Side-chain changes in a minibinder against a Nocardioides YdhR family protein

The target was a YdhR family protein from Nocardioides, and the sequence used may represent one domain of it. Its binding site spanned a helix, the loop leading into that helix, a second loop and parts of nearby strands. All structures and binding outcomes here were computed, and experiments could give different answers.

Target sequence: MHLRIVTFRTDLPAPAYEEHAMQVAPLFREWPGLDAKLWLADAGRGRFGGVYLFGSRADADASRETALFREMASNPHLAELEISEYDVLAGPTAVTAPHASPARPGGPHPLARIAGVT

Starting binder, 94 residues: SEEEEAVERIAEEFREVEEEAESDEEVEDRLLDIARRYAGRRLGRRSLLVLAFALFPSPRLRRAARRVLRILLRYSRGLSVDELEEYVESFRGV

Here is the predicted structure of the unmutated complex.
């Protein structure tokens, strides 16, 4: 399991960004290997972003070769763009989120489960 | 602010056209009427971005979006319809 964190500043006000995010979010359901995306906002600072959960590091690496990723990475309208990549530590994660273990077939991803609880 | 309230009203009128219009001709006519009513206002960069994000992504409003924004940009400096459209398109993955 692999986690990517993307954050940036934009001139787009927060209500408009959220409306935009609602429109494009369904497209992320079609991303190969993307198990979930949490959409982030710090409206007071004009910062937004996402937490991307991939089934594997290989899936995350392959996603960097997409046009969407390349356009994001070179986008002049995303000020202070920060991209961080992490492998998830399976052992300690299983202690605090026991349904996150990849060894449990059909179990929800922990962040996908959190995103699904509303 | 008075500008923020005007932008919210304009965006709401765009949504009403999107929901109510029965033809592409009605969409264009109503959007251009809205643009003409607000054409005398000076709208800042953030306001124009809000409006561009209400227009370009909508399949129903998109055909008229460039014409609408050209009217609304009449008194603005340093920002073009091409720049607004590119800004919106650059966000398709974010």
């Amino acid at each position: 399991m692999h986690l990517r964190i993307v954050t940036f500043r934009t001139d787009l006000p927060a209500p408009a960004y959220e409306e935009h995010a609602m429109q494009v979010a369904p497209l992320f359901r079609e991303w190969p290997g993307l198990d979930a995306k949490l959409w982030l906002a710090d409206a007071g600072r004009g910062r937004f972003g996402g937490v991307y959960l991939f089934g594997s590091r290989a899936d995350a690496d392959a996603s960097r070769e997409t046009a969407l990723f390349r356009e994001m990475a070179s986008n002049p309208h995303l000020a202070e763009l920060e991209i961080s990549e992490y492998d998830v530590l399976a052992g300690p994660t299983a202690v605090t989120a026991p349904h996150a273990s990849p060894a449990r077939p059909g179990g929800p991803h922990p962040l996908a489960r959190i995103a699904g609880v509303t | 602010s008075e500008e923020e309230e005007a932008v919210e009203r304009i965006a709401e009128e765009f949504r009403e056209v999107e929901e109510e219009a029965e033809s592409d001709e009605e969409v264009e006519d109503r959007l251009l009427d809205i643009a003409r009513r607000y054409a005398g206002r000076r709208l800042g960069r953030r306001s124009l971005l809000v409006l561009a994000f209400a227009l370009f992504p909508s399949p129903r409003l998109r055909r008229a979006a460039r014409r609408v924004l050209r009217i609304l940009l009449r008194y603005s400096r340093g920002l073009s319809v091409d720049e607004l459209e590119e800004y919106v398109e650059s966000f398709r993955g974010v």

In the starting model, the binder met the target mainly through its third and fifth helices and its C-terminal tail. On helix 3, R45, R46, L49 and V50 faced the target loop carrying D11 and P13, while F53 lay against target L12 and H20. On helix 5, E86, Y87 and S90 formed hydrogen bonds to target loop residues, including T10, N75 and H77. Binder F91 rested among target T10, Y17, H20 and L78, and the terminal V94 reached target F8, M72 and L78.

Each variant was built on the running best and compared with it, beginning with the starting design. All changes refer to binder positions.

P57E, in helix 3, was favored by the calculation. The proline had only grazed target Q23, whereas the glutamate lay against target H20 and formed a hydrogen bond with it. A carboxylate is a good partner for a histidine ring, and replacing proline also restores a backbone NH that a helix can use. Either effect could have contributed. This variant became the running best.

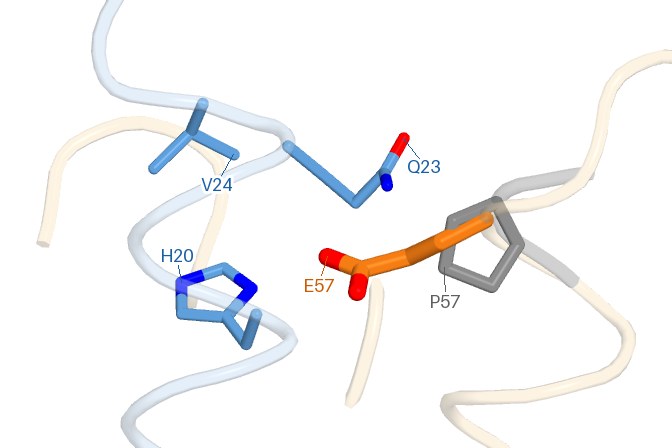
P57E beside target H20, Q23 and V24, with the old side chain in gray, the new one in orange and target residues in blue. These views use one predicted model apiece and draw its polar contacts as dashes; the text counts only contacts that most of the models share.

The combination R45L/E86M/G93L ranked worse. On helix 3, R45 had formed a salt bridge with target D11, which the leucine hardly reached. On helix 5, E86 had been hydrogen-bonded to target H77, and the methionine found no lasting partner. In the tail, where glycine had only skimmed the surface, L93 settled against target L68 and M72 and made a backbone hydrogen bond to target Y52. Binder L49 also gained contact with target L12. The added contacts may not have made up for the lost polar pairings, but the cost could not be assigned to any one change. All three were dropped.

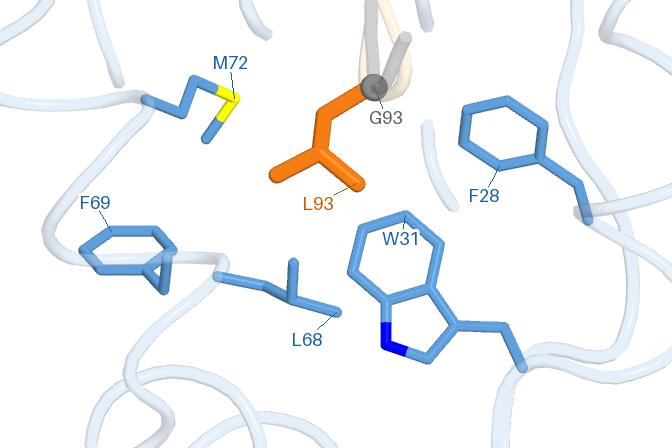
G93L near target F28, W31, L68, F69 and M72.

E57Y was strongly disfavored by the calculation. Like the glutamate, the tyrosine lay against target H20 and hydrogen-bonded to it, and it also spread onto target Q23 and V24. A longer reach across the target helix therefore brought no predicted benefit, and the contacts alone did not explain the drop. Possibly the charge of glutamate suited the histidine, or the rigid ring was awkward to accommodate. E57 stayed.

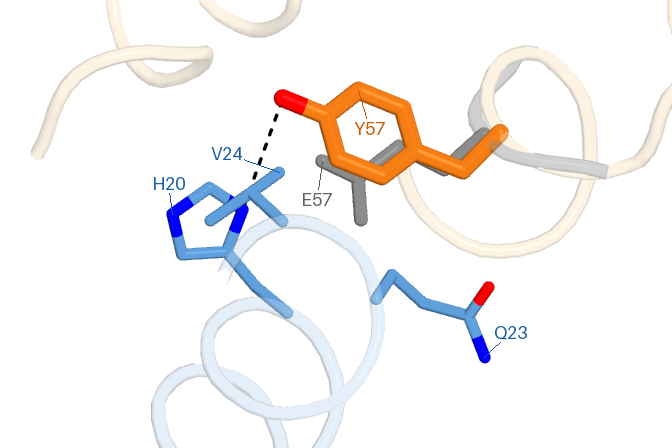
E57Y beside target H20, Q23 and V24.

R15S, in helix 1, left the ranking about where it was. The arginine had made only glancing contact with target E19, and the shorter serine had no steady contact at all. Although arginine and glutamate carry opposite charges, this peripheral pair seemed to contribute little in that design. The change was not kept.

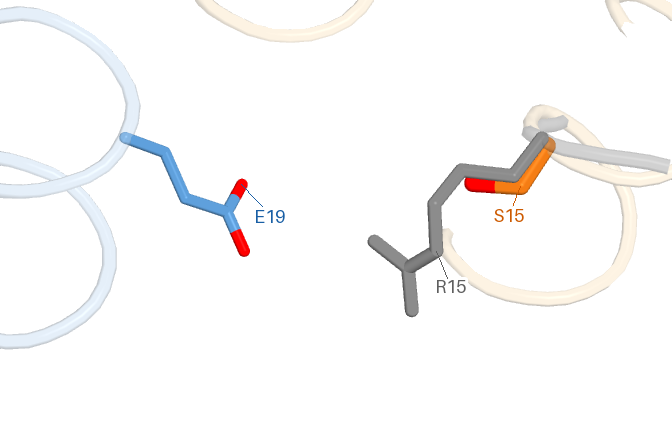
R15S and target E19.

With G93A, the calculation showed no clear preference. The tail glycine had brushed target F28, Y52 and L68, and the added methyl group made firmer contact with L68. There was evidently room for a small side chain here, although filling it gave no evident advantage. The running best retained glycine.

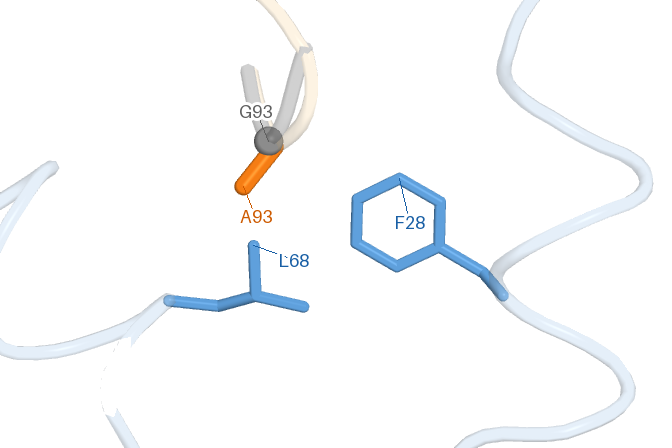
G93A near target F28 and L68.

V94F, at the C terminus, ranked far worse. The valine had nestled against target F8, M72 and L78. Phenylalanine kept M72 and L78, along with a backbone hydrogen bond to target Y17, but lost F8. Nearby, binder R92 lost its contact with target L68, while binder F91 gained one with target H77. Both valine and phenylalanine are hydrophobic, so shape was the likelier problem: the ring may have been too large to sit where the compact valine had, displacing the tail. V94 was retained.

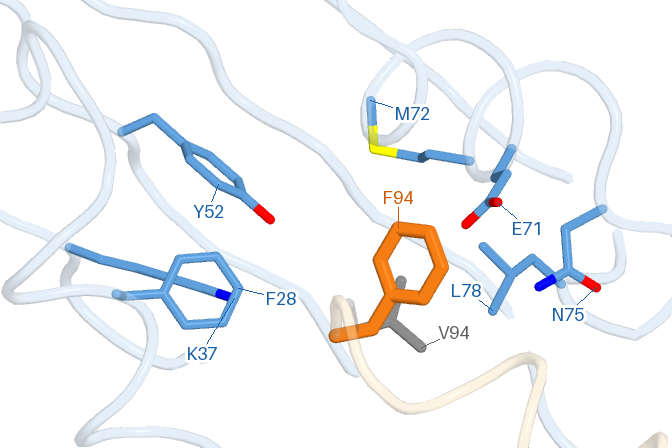
V94F among target F28, Y52, M72, N75 and L78.

The calculation favored V50T, in helix 3. Valine had touched target P13 and A16, while threonine touched only A16. At the end of the chain, binder V94 gained a backbone hydrogen bond to target H20. Threonine has nearly the shape of valine, with a hydroxyl in place of one methyl, so it may have suited a partly exposed position or let the helix sit slightly differently. No hydrogen bond from T50 to the target appeared, and the local contacts left the gain unexplained. The variant, now carrying V50T/P57E, became the running best.

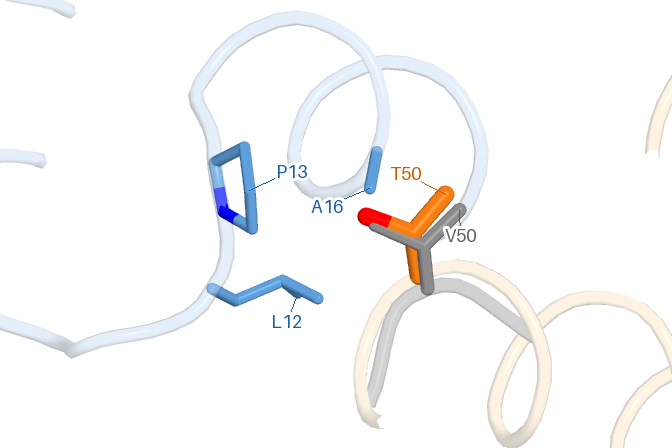
V50T near target L12, P13 and A16.

F53A ranked far worse than that design. The phenylalanine, on helix 3, had lain against target L12 and H20, bridging the loop and the helix that follows it. With alanine, the binder could no longer be placed on the target with confidence, so there were no reliable new contacts to examine. The ring probably supplied a broad nonpolar surface that a methyl group could not replace. F53 stayed in place.

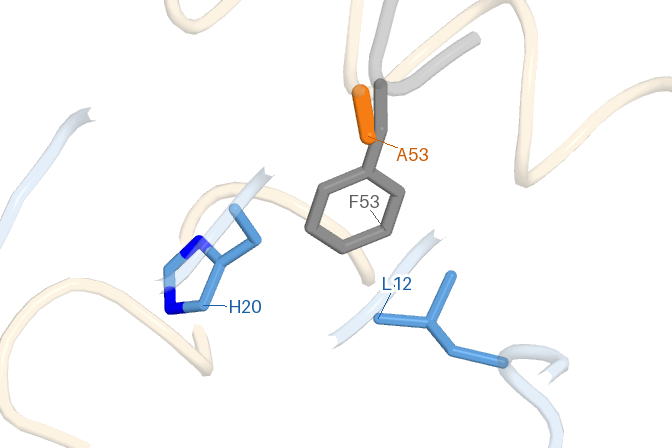
F53A beside target L12 and H20.

F53I/G93V/V94Y was also heavily disfavored, and gave no dependable model of the complex. It replaced the ring facing target L12 and H20 with a branched aliphatic side chain, added bulk at the tail glycine, and put an aromatic ring where valine had met target F8, M72 and L78. Single changes at 53 and 94 had already been costly, which made both positions plausible causes, but this variant could not separate them from each other or from G93V. None was carried forward.

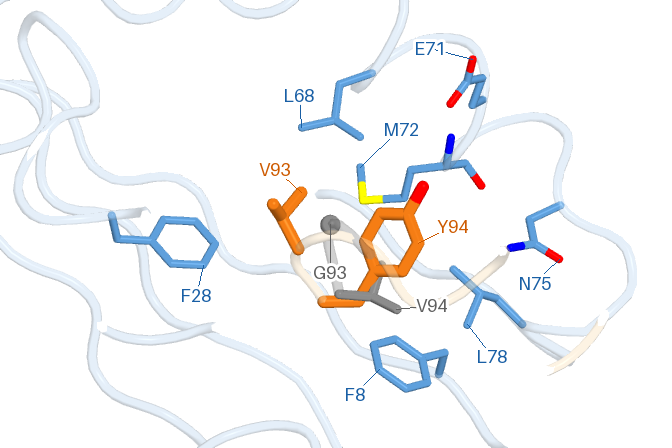
V94Y and G93V near target F8, F28, L68, M72 and L78.

R45K made little difference to the ranking. Lysine preserved the salt bridge from helix 3 to target D11 and also rested against that residue. Either long, positively charged side chain appeared able to serve the aspartate, with no particular need for the guanidinium group of arginine. The running best kept R45.

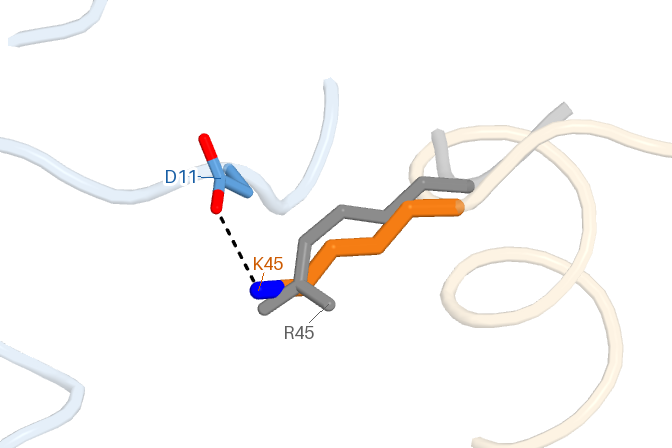
R45K and target D11.

For D33E, in helix 2, the ranking was essentially unchanged. Neither acid made a lasting contact with the target, and the change only lengthened the side chain while keeping its charge. The backbone hydrogen bond from binder V94 to target H20 disappeared without an evident penalty, which cast doubt on that bond as the reason for the earlier gain from V50T. D33E was set aside.

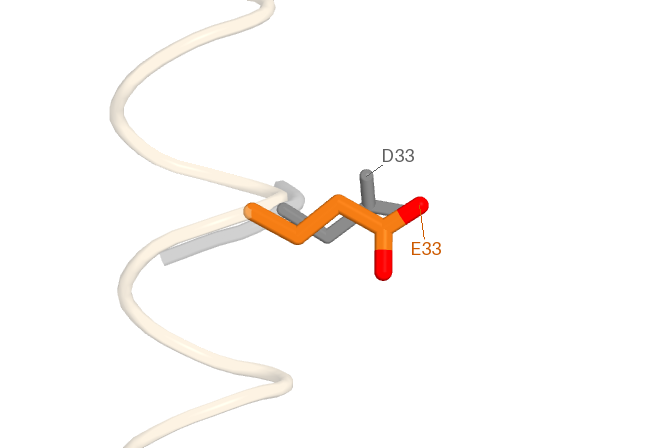
D33E, with no target residue close enough to be drawn.

L69M, in helix 4, was neither favored nor disfavored. It exchanged one hydrophobic side chain for a more flexible one of similar size, and neither engaged the target. The hydrogen bond between the binder's V94 backbone and target H20 was again lost at no apparent cost. The running best was left as it was.

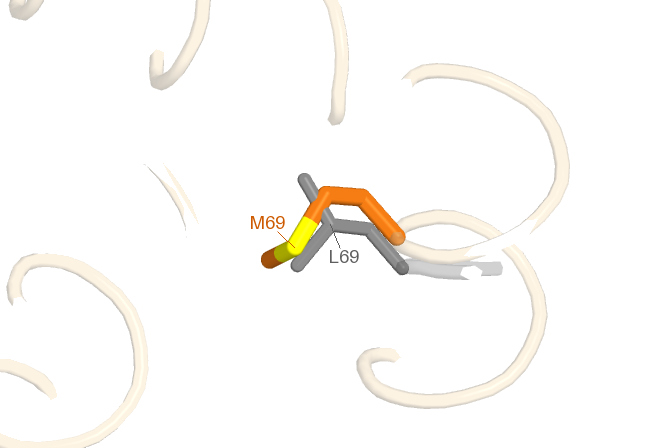
L69M, shown without target residues because none lies close by.

R46K ranked about level with the running best. From helix 3, the arginine had rested against target P13 and donated a hydrogen bond to the backbone of target D11. Lysine kept only the P13 contact. The hydrogen bond thus seemed dispensable, and the aliphatic stretch common to both side chains may have been enough to cover the proline. R46 was retained.

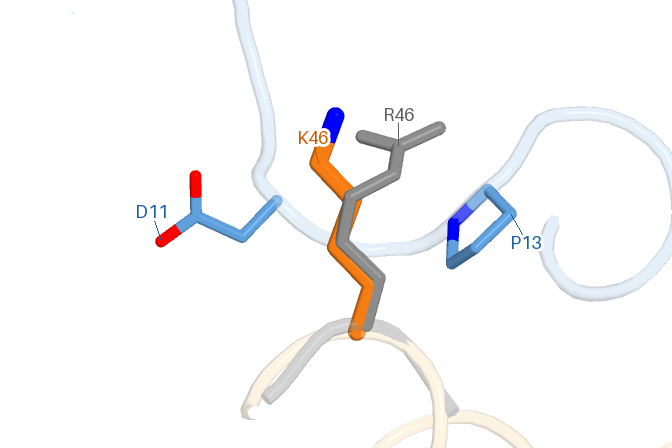
R46K beside target D11 and P13.

The calculation disfavored E86Y, in helix 5. The glutamate's hydrogen bond to target H77 gave way to simple contact between the tyrosine and that histidine. Binder S90 picked up a hydrogen bond to H77 and binder L49 gained contact with target L12, but these did not rescue the variant. The result suggested that H77 was better matched by a carboxylate, in keeping with the earlier combination containing E86M. As at position 57, glutamate outranked tyrosine opposite a target histidine, and E86 stayed.

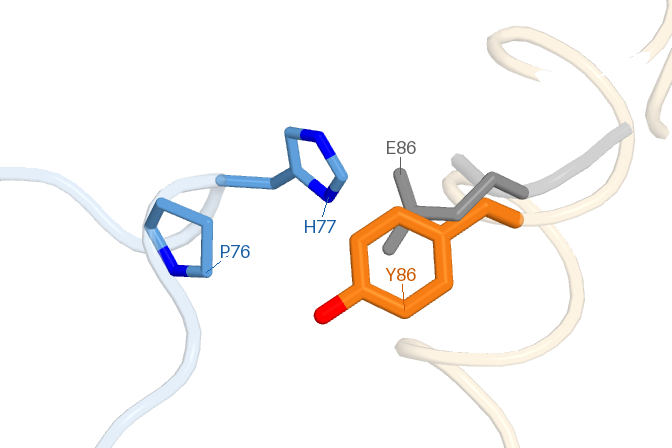
E86Y next to target P76 and H77.

F53Y ranked far worse, and the binder's position on the target became uncertain. Tyrosine retained the ring that had contacted target L12 and H20 and added only a hydroxyl. That group may have crowded the target or been buried without a partner, though no trustworthy structure was available to check this. Together with F53A, the result suggested that both the size and the nonpolar character of phenylalanine mattered. The change was discarded.

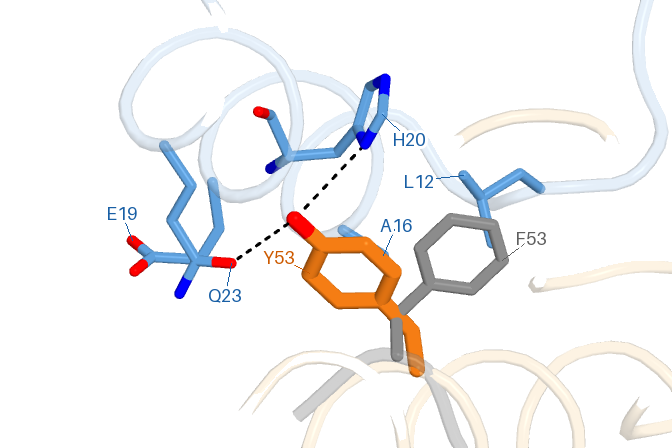
F53Y among target L12, A16, E19, H20 and Q23.

D29R/L61N/L69M was favored over the running best. These positions lay in helix 2, a loop and helix 4, respectively, and none made steady contact with the target before or after. The interface nevertheless shifted: binder R15 came against target E19, L49 against target L12 and E57 against target Q23, while binder Y87 lost its hydrogen bond to the target D11 backbone. Reversing a charge at 29 or making the loop more polar at 61 might have adjusted how the binder's helices sat together. L69M had been neutral alone, so the gain presumably involved one or both of the other changes, but neither was isolated. All three were carried forward in the new running best.

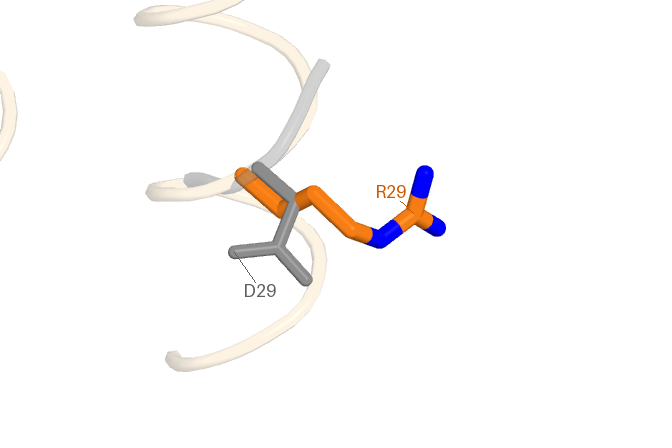
D29R, which has no target residue near enough to show.

Repeated on this new background, R45K again ranked about the same. The salt bridge to target D11 persisted with lysine, and binder F91 gained contact with target L12 without a clear benefit. This supported the inference that the positive charge mattered more than which residue supplied it. Arginine was kept.

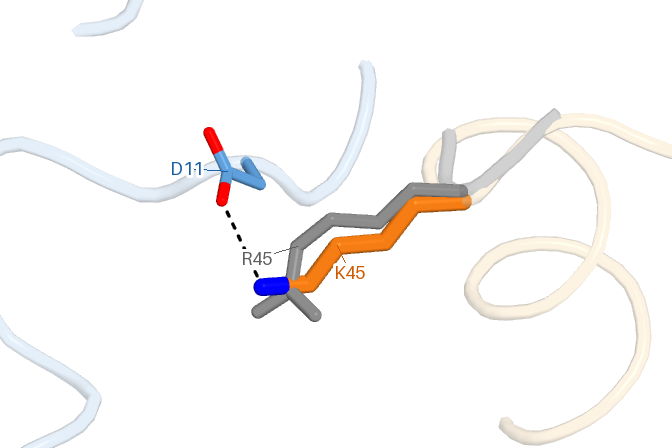
R45K facing target D11.

The best design overall was D29R/V50T/P57E/L61N/L69M. It ranked far better than the starting binder, and its interface was predicted with confidence. Among its five changed residues, only T50 and E57 contacted the target directly.

Final sequence: SEEEEAVERIAEEFREVEEEAESDEEVERRLLDIARRYAGRRLGRRSLLTLAFALFESPRNRRAARRVMRILLRYSRGLSVDELEEYVESFRGV

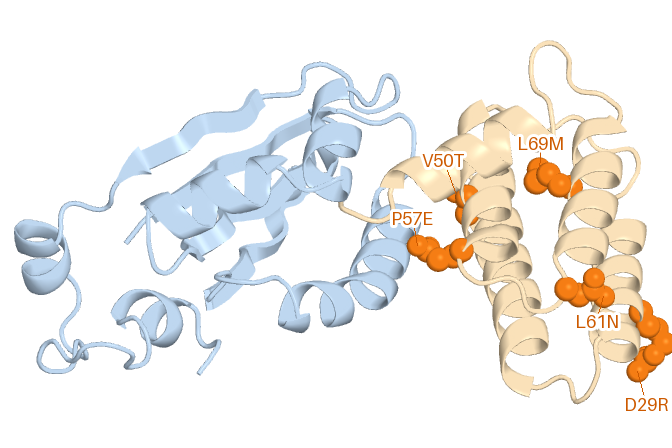
The final complex, with the target in pale blue, the binder in pale orange and the side chains that differ from the start as orange spheres.

Taken together, the predictions favored a binder with closely fitted hydrophobic side chains flanked by polar partners. Phenylalanine was preferred at binder position 53, against target L12 and H20, and a compact valine at 94, against target F8, M72 and L78. Glutamates at 57 and 86 suited target H20 and H77, and threonine was preferred over valine at 50, beside target A16. Arginine and lysine served about equally at 45, opposite target D11, and at 46, over target P13. Binder L49, Y87, S90 and F91 also carried the modelled interface but were never varied, so their requirements remained unknown. The R15 salt bridge to target E19 in the final model was likewise not tested on that background.

The calculations argued against shrinking or hydroxylating F53, placing an aromatic ring at 94, or trading either histidine-facing glutamate for tyrosine. Extra contact alone was a poor guide to predicted binding, and positions away from the interface could matter even when they never touched the target.